# Mutating a nanobody against a bacterial flavodoxin

The target is a flavodoxin from Gammaproteobacteria, possibly a single domain of the full protein. Its binding site is mostly helical, with hydrophobic side chains set among polar and charged ones.

Target sequence: MIYSPSPVVAAKNQWLSSQVDVEFPTAQSLEGRDIYHALSRHTEVSLFQPQACDAPLLQEIYLVDFHRLTVWFALLQATRSSTQHEQERLVEFFTQIIYSPPCQLFLGFHLGEPVAAGMVTEHEHMVLLSDLVVKPNPLFDTREAFAQALYAKWQAITASDATPYIEL

Starting nanobody (VHH): EVQLLESGGGEVQPGGSLRLSCAASGFISKYDLYSWYRQAPGKQREWVSEIFKPLIPLYAESVKGRFTISRDNAKNTLYLQMSSLRAEDTAVYYCAKETFSLGGKSTLHWGQGTLVTVKP

Backbone model:
């Protein structure tokens, strides 16, 4: 039975939106959330078809679990906008993230430089690869190419049988 | 040119307190991550604490609950309030600043260090 990916998309969106649902949110982080939603309004979700991935590439992909990596993740996500104002607000938003289920943040590196970012959300036997950003680099030509390596990395640490989807 | 100048080191008895300061000058960015590191004699430099606005401060497990990092943006000064000091806290303490750009690059800068000695 093929399930609709709507529940895992909703879980990811709810998780992100709630990161600024705190007692004293900054106005800048709330504005960043609005900008994120506007930039993500026309994304599409489809079934993800995993492909074989070179094992050395998985060594270049890291789970985000401390401030330095969160800053890199936020800076990469900010490149989704071309204006400095929106980029600054997106950084304010993404740096509010507290690491928690069901979402995990990942970075891809090349020669010590962060070149790619993405999120993995597992919910109700589905997994969503989303919020994919790739800047010019020799390892990942496209967001889809990064998604292949990201999924392989996530499978190596999780070993889940969830059905994969990709949001582009 | 970025410069970092630590101060506030000295000798203290076990259980005592010190406050370290790090005055930053040169290029200052809202994307600056500030850290304290320390290096005991014969050991490798180890991370102690970091602060990046707006994220909450983080601490190494060995200092959690005893050390507090803070920043005064008006003075461009980083602080490390140390309390309940122990002999194993004896080290040269270094201020570090990592400047990130919206272009996705960073540059790491170090101070010259300030010595903290906890006497037995």
């Amino acid at each position: 039975m093929i399930y609709s990916p709507s529940p895992v998309v909703a879980a990811k969106n709810q998780w992100l939106s709630s990161q600024v649902d705190v007692e004293f949110p900054t106005a800048q982080s709330l504005e960043g959330r609005d900008i994120y939603h506007a930039l993500s309004r026309h994304t599409e979700v489809s079934l993800f078809q995993p492909q074989a991935c070179d094992a050395p590439l998985l060594q270049e992909i890291y789970l985000v679990d401390f401030h330095r990596l969160t800053v890199w993740f936020a800076l990469l996500q900010a490149t989704r906008s071309s204006t400095q104002h929106e980029q600054e607000r997106l950084v304010e938003f993404f740096t509010q993230i507290i690491y928690s289920p069901p979402c995990q943040l990942f970075l891809g590196f090349h020669l010590g430089e962060p070149v790619a970012a993405g999120m993995v959300t597992e919910h109700e036997h589905m997994v969503l690869l989303s919020d994919l950003v790739v800047k010019p680099n020799p390892l990942f030509d496209t967001r889809e190419a990064f998604a292949q390596a990201l999924y392989a990395k996530w499978q190596a640490i999780t070993a889940s049988d969830a059905t994969p989807y990709i949001e582009l | 040119e970025v410069q970092l100048l630590e101060s506030g080191g000295g000798e203290v008895q076990p259980g005592g307190s010190l406050r370290l300061s790090c005055a930053a000058s040169g290029f200052i960015s809202k994307y600056d991550l500030y850290s304290w590191y320390r290096q005991a004699p014969g050991k490798q430099r180890e991370w102690v604490s970091e602060i990046f606005k707006p994220l909450i401060p983080l601490y190494a497990e060995s200092v959690k609950g005893r050390f507090t990092i803070s920043r005064d943006n008006a003075k461009n000064t980083l602080y490390l309030q140390m309390s309940s000091l122990r002999a194993e806290d004896t080290a040269v303490y270094y201020c570090a600043k990592e400047t990130f750009s919206l272009g996705g690059k960073s540059t790491l800068h170090w101070g010259q260090g300030t010595l903290v000695t906890v006497k037995p």

Every structure and change in binding described here is a computational prediction, not a measurement. Residues are numbered sequentially along each chain, without an antibody numbering scheme.

Initially, the nanobody's CDR2 loop surrounds target His67 and extends to Val71 and Thr95. CDR3 covers target Arg68, Trp72 and Leu75, while CDR1 reaches Val91. Each round mutates the parent sequence, meaning the best design so far.

## Round 1: Tyr31→His/Phe100→Trp/Ser101→His

With Tyr31→His/Phe100→Trp/Ser101→His, predicted affinity falls sharply. In the parent sequence, Tyr31 of CDR1 rests on target Val91, Phe100 of CDR3 lies against target Arg68, Val71, Trp72 and Leu75, and binder Ser101 grazes that leucine. The variant cannot be placed reliably on the target. Bulkier CDR3 side chains may crowd the helix, but no single mutation can be blamed.

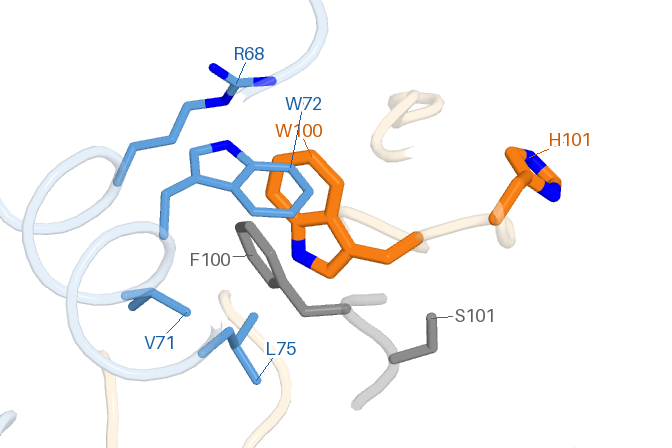
Phe100→Trp and Ser101→His overlaid on the parent's pose, with old side chains in gray, new ones in orange, and target Arg68, Val71, Trp72 and Leu75 in blue. These views use one predicted model apiece and draw its polar contacts as dashes; the text goes by what most predictions agree on, which may be fewer bonds.

## Round 2: Phe52→Val

Phe52→Val makes a far poorer predicted binder. The CDR2 phenylalanine sits against target Val71 and Thr95, and with valine the model finds no convincing binding arrangement. Valine is also hydrophobic, so the ring's reach and broad face are probably what matter.

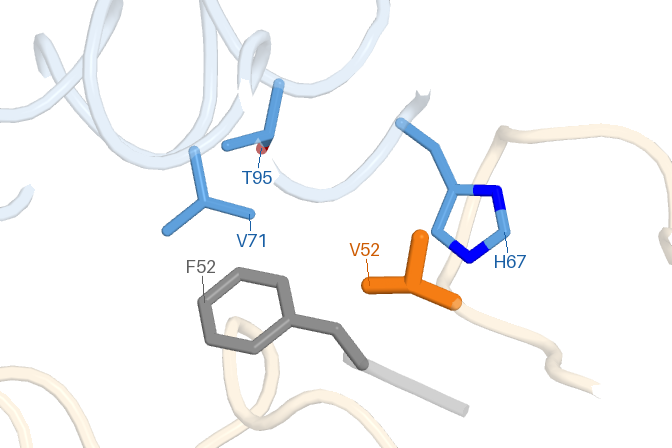
Phe52→Val with target His67, Val71 and Thr95.

## Round 3: Gly104→Leu

Computed binding goes up substantially with Gly104→Leu. The CDR3 glycine only brushes target Trp72 and Pro114, whereas leucine nestles against Trp72, Leu75, Leu76 and Lys135. It likely buries a largely nonpolar patch that glycine, lacking a side chain, leaves uncovered. This variant becomes the parent sequence.

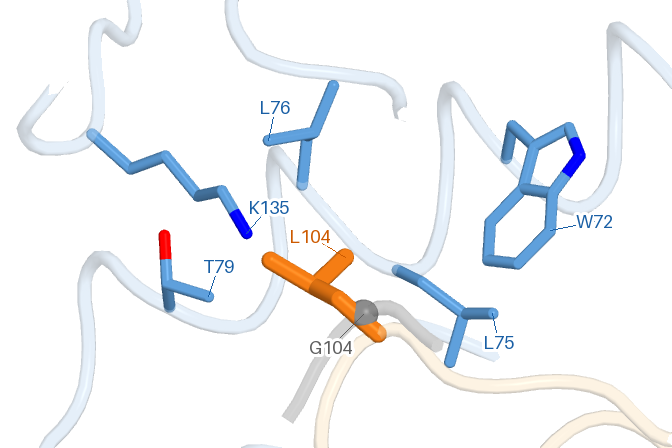
Gly104→Leu with target Trp72, Leu75, Leu76, Thr79 and Lys135.

## Round 4: Leu58→Phe

Leu58→Phe is inferior by the score. Either side chain at this CDR2 position meets target Phe66 and His67, but the neighbors shift. Binder Pro54 loses target Thr95 and binder Leu55 loses target His67 and Thr70, although binder Ile56 gains packing against the histidine. The larger ring seems to disturb the loop's fit, and leucine stays.

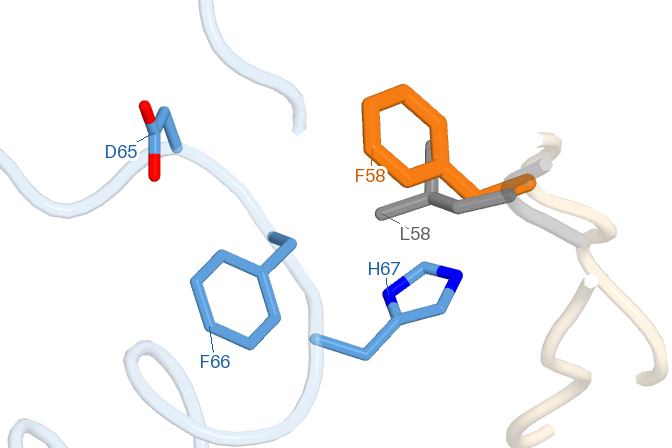
Leu58→Phe beside target Asp65, Phe66 and His67.

## Round 5: Leu102→Asn

After Leu102→Asn, the nanobody is much less likely to bind, by the model. The CDR3 leucine lies along target Gln84 and Gln87, while the variant has no dependable pose. Glutamines have nonpolar methylene groups below their amide tips, which leucine may cover better than a small, polar asparagine can.

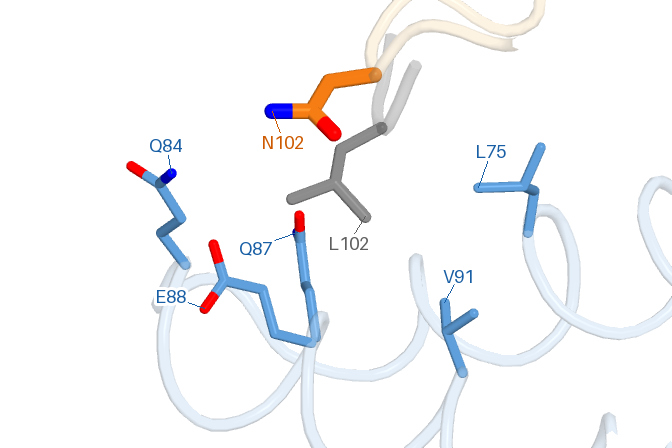
Leu102→Asn with target Leu75, Gln84, Gln87, Glu88 and Val91.

## Round 6: Ile56→Pro

Predicted affinity rises with Ile56→Pro. This CDR2 position keeps its backbone hydrogen bond to target His67, while binder Pro54 and Leu55 lose their packing against target Thr95 and Thr70, respectively. The contacts do not explain the gain, though proline may stiffen the loop in a suitable shape. The mutation is carried forward.

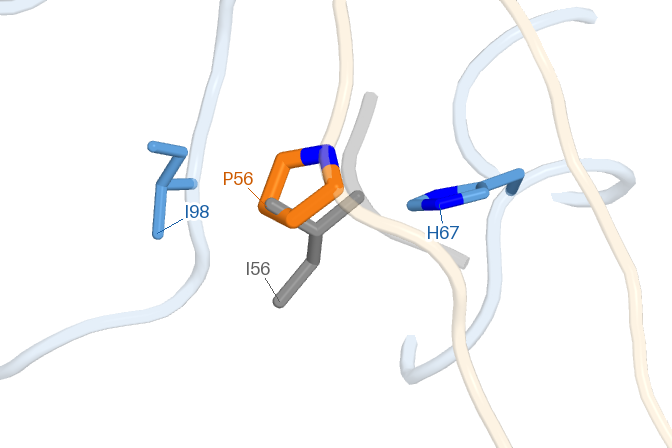
Ile56→Pro near target His67 and Ile98.

## Round 7: Leu55→Ser/Leu102→Phe/Leu104→Gly

Leu55→Ser/Leu102→Phe/Leu104→Gly sends computed binding down steeply. In CDR2, Ser55 keeps target His67 but gives up Thr95 and Gln96. In CDR3, Gly104 surrenders leucine's hydrophobic packing, and Glu98 no longer packs against target Arg68.

Binder Phe102 does reach target Leu75, Ala78, Gln87 and Val91, and binder Tyr31 and Glu50 gain hydrogen bonds, but these do not compensate. Given round 3, removing Leu104 is probably a major cost.

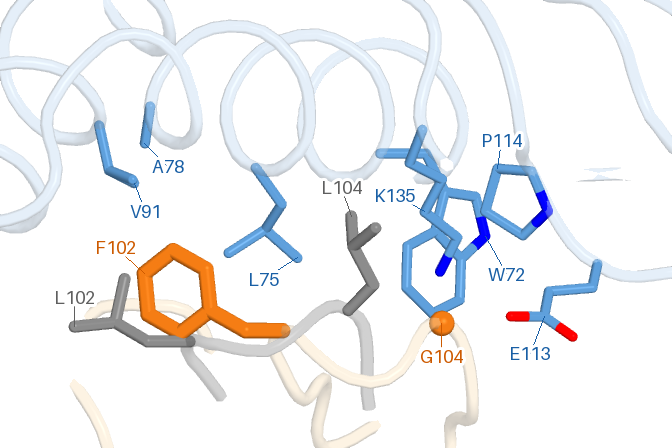
Leu102→Phe and Leu104→Gly with target Trp72, Leu75, Ala78, Val91, Glu113, Pro114 and Lys135.

## Round 8: Glu50→Thr/Ser101→Trp/Leu104→Glu

The Glu50→Thr/Ser101→Trp/Leu104→Glu variant is far inferior by the score. In the parent sequence, Glu50 of CDR2 touches target Phe66 and hydrogen-bonds to the His67 backbone, while binder Ser101 makes little contact. No trustworthy complex emerges for the variant. Putting a charge on the nonpolar patch beneath binder Leu104 is a plausible cause, though the other mutations may contribute.

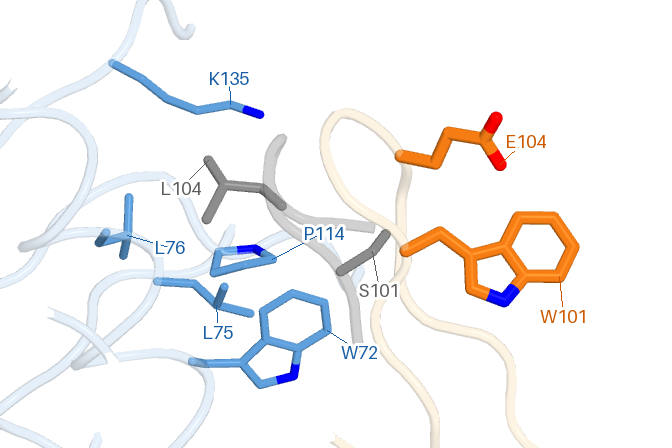
Leu104→Glu and Ser101→Trp overlaid on the parent's pose, with target Trp72, Leu75, Leu76, Pro114 and Lys135.

## Round 9: Gly103→Glu

Gly103→Glu leaves predicted affinity about the same. Neither residue makes a lasting contact with the target, which may be why this spot in CDR3 tolerates a charge. The parent sequence keeps its glycine.

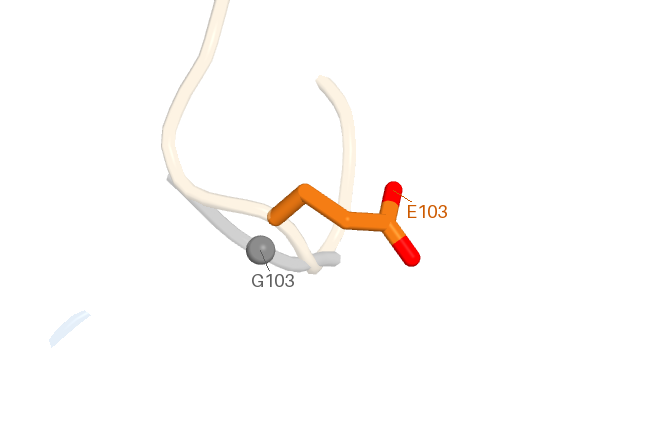
Gly103→Glu, with no target residue close enough to draw.

## Round 10: Ser101→Thr

Computed binding holds roughly steady with Ser101→Thr. Both small hydroxyl side chains merely skim target Leu75, so the added methyl group apparently has little to bury. The parent sequence is unchanged.

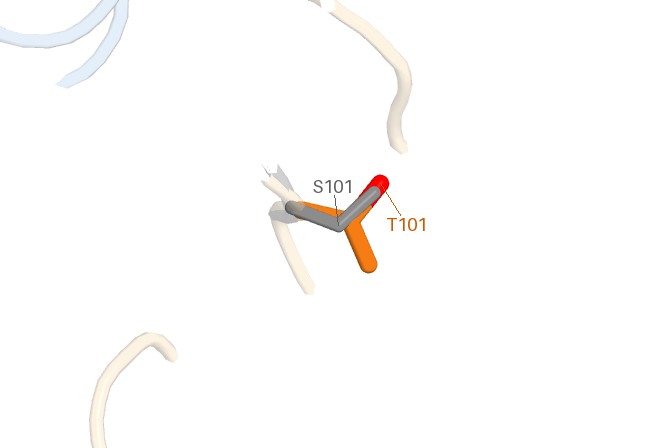
Ser101→Thr, with no target residue within drawing range.

## Round 11: Phe52→Ala

Phe52→Ala causes a large fall in predicted affinity. The ring in the parent sequence contacts target His67, Val71 and Thr95, and alanine holds on to none of them. As with valine, a short side chain seems unable to span the gap.

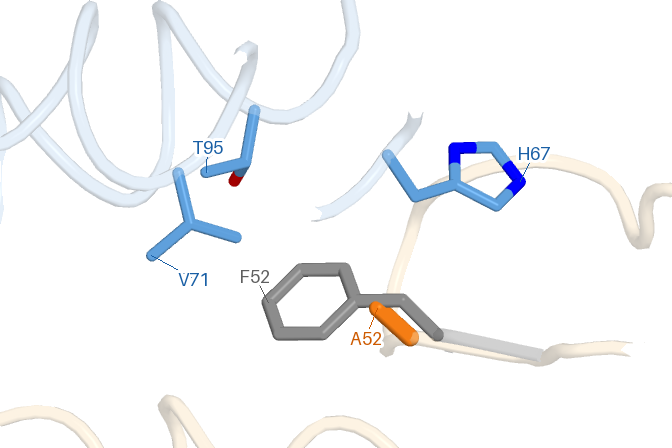
Phe52→Ala with target His67, Val71 and Thr95.

## Round 12: Ser29→Gly/Phe52→Tyr/Ser101→Thr

Ser29→Gly/Phe52→Tyr/Ser101→Thr yields a better predicted binder, and all three mutations enter the parent sequence. Tyr52 preserves the ring's contacts with target His67, Val71 and Thr95. Binder Thr101 still only skims the surface, and position 29 in CDR1 makes no stable contact before or after.

Next door, however, binder Lys30 gains a salt bridge to target Glu88, perhaps because glycine lets the loop adjust. Ser101→Thr was neutral alone, which points toward the other two mutations without separating them.

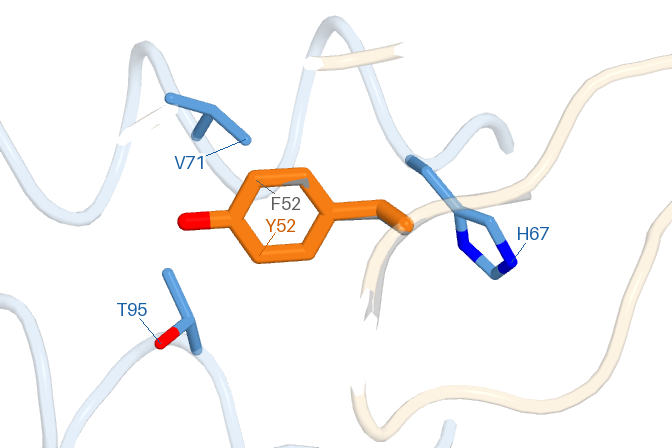
Phe52→Tyr with target His67, Val71 and Thr95.

## Round 13: Tyr31→Arg/Pro56→Thr/Leu104→Ile

Computed binding goes down with Tyr31→Arg/Pro56→Thr/Leu104→Ile. Arg31 trades packing against target Val91 for a salt bridge to Glu88. Binder Thr56 retains the backbone hydrogen bond, and Ile104 still covers target Trp72, Leu75 and Leu76 while exchanging Lys135 for Thr79. The cost could lie in the lost aromatic contact, a looser CDR2 or isoleucine's different branching.

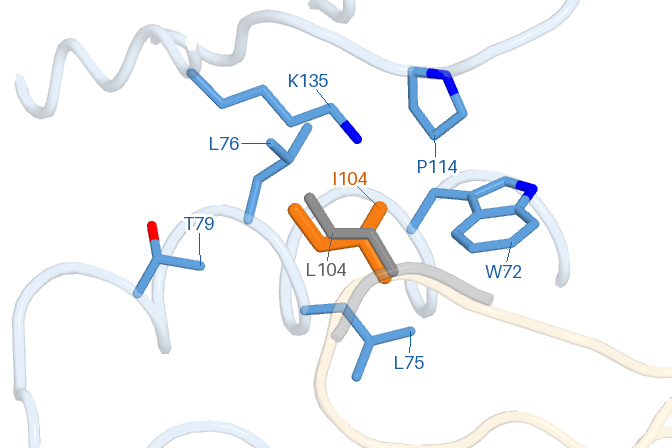
Leu104→Ile with target Trp72, Leu75, Leu76, Thr79, Pro114 and Lys135.

## Round 14: Glu50→Ser/Pro54→Asn/Pro57→Asn

By the model, Glu50→Ser/Pro54→Asn/Pro57→Asn is about as likely to bind as the parent sequence, which stays in place. Within CDR2, Ser50 hydrogen-bonds to target His67 without glutamate's packing, Asn54 loses proline's contact with target Gln96, and position 57 remains marginal. Binder Lys53 gains a salt bridge to target Glu92, and binder Pro56 meets target Ile98. Gains and losses appear to cancel.

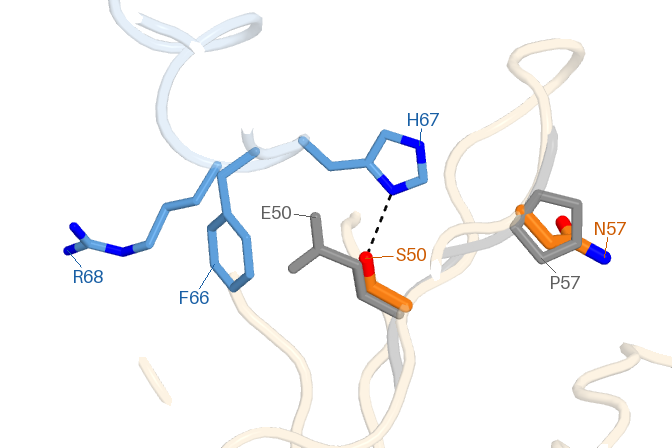
Glu50→Ser and Pro57→Asn with target Phe66, His67 and Arg68.

## Round 15: Ile28→Thr/Pro54→Gly/Leu55→Arg

Ile28→Thr/Pro54→Gly/Leu55→Arg is comparable by the score and is not kept. Position 28 in CDR1 stays off the interface, and Gly54 retains only a glancing contact with target Gln96. Where binder Leu55 lay against target His67 and Gln96, arginine lies against His67 and Thr70 and hydrogen-bonds to His67, Tyr99 and the backbones of Thr95 and Ile97. Elsewhere, binder Pro56 gains target Ile98 and binder Leu33 loses target His67.

The new hydrogen bonds may only repay the lost packing and the cost of stripping water from arginine.

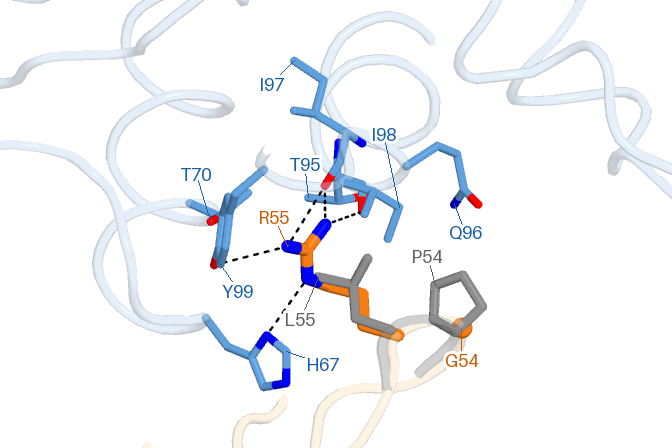
Leu55→Arg and Pro54→Gly with target His67, Thr70 and Thr95 through Tyr99.

## Final design: Ser29→Gly/Phe52→Tyr/Ile56→Pro/Ser101→Thr/Gly104→Leu

The best design overall is the round 12 variant, which inherits the mutations of rounds 3 and 6. It is a far better predicted binder than the start, and its interface is modelled with confidence.

Final sequence: EVQLLESGGGEVQPGGSLRLSCAASGFIGKYDLYSWYRQAPGKQREWVSEIYKPLPPLYAESVKGRFTISRDNAKNTLYLQMSSLRAEDTAVYYCAKETFTLGLKSTLHWGQGTLVTVKP

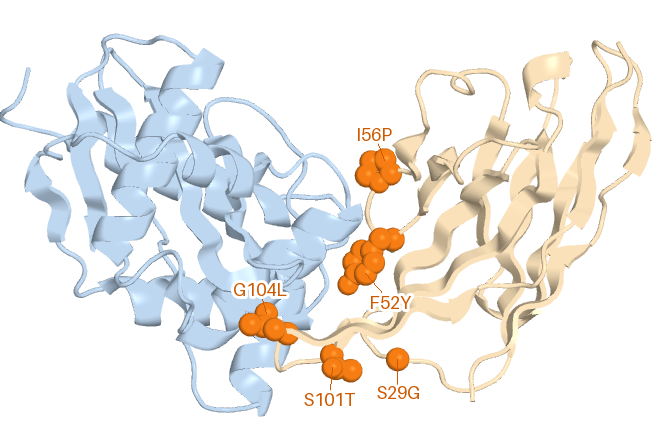
The final complex, with the target in pale blue, the binder in pale orange and side chains that differ from the start as orange spheres.

## What this target wants from a binder

The predictions favor hydrophobic cover over the target's helices. In CDR3, that means phenylalanine at 100 over target Val71, Trp72 and Leu75, leucine at 102 along Gln84 and Gln87, and leucine at 104 on the patch formed by Trp72, Leu75 and Leu76. In CDR2, they favor phenylalanine or tyrosine at 52, proline at 56 and leucine at 58, all gathered around target His67. Salt bridges from binder Glu98 to target Arg68 and from binder Lys30 to target Glu88 accompany this packing, though neither was tested alone.

The model disfavors a small side chain at binder position 52, phenylalanine at 58, asparagine at 102 and glycine at 104, and probably a negative charge at 104 too. It tolerates glutamate at 103, threonine at 101 and some polar combinations in CDR2, but extra hydrogen bonds and salt bridges do not reliably raise predicted affinity when packing is given up in exchange.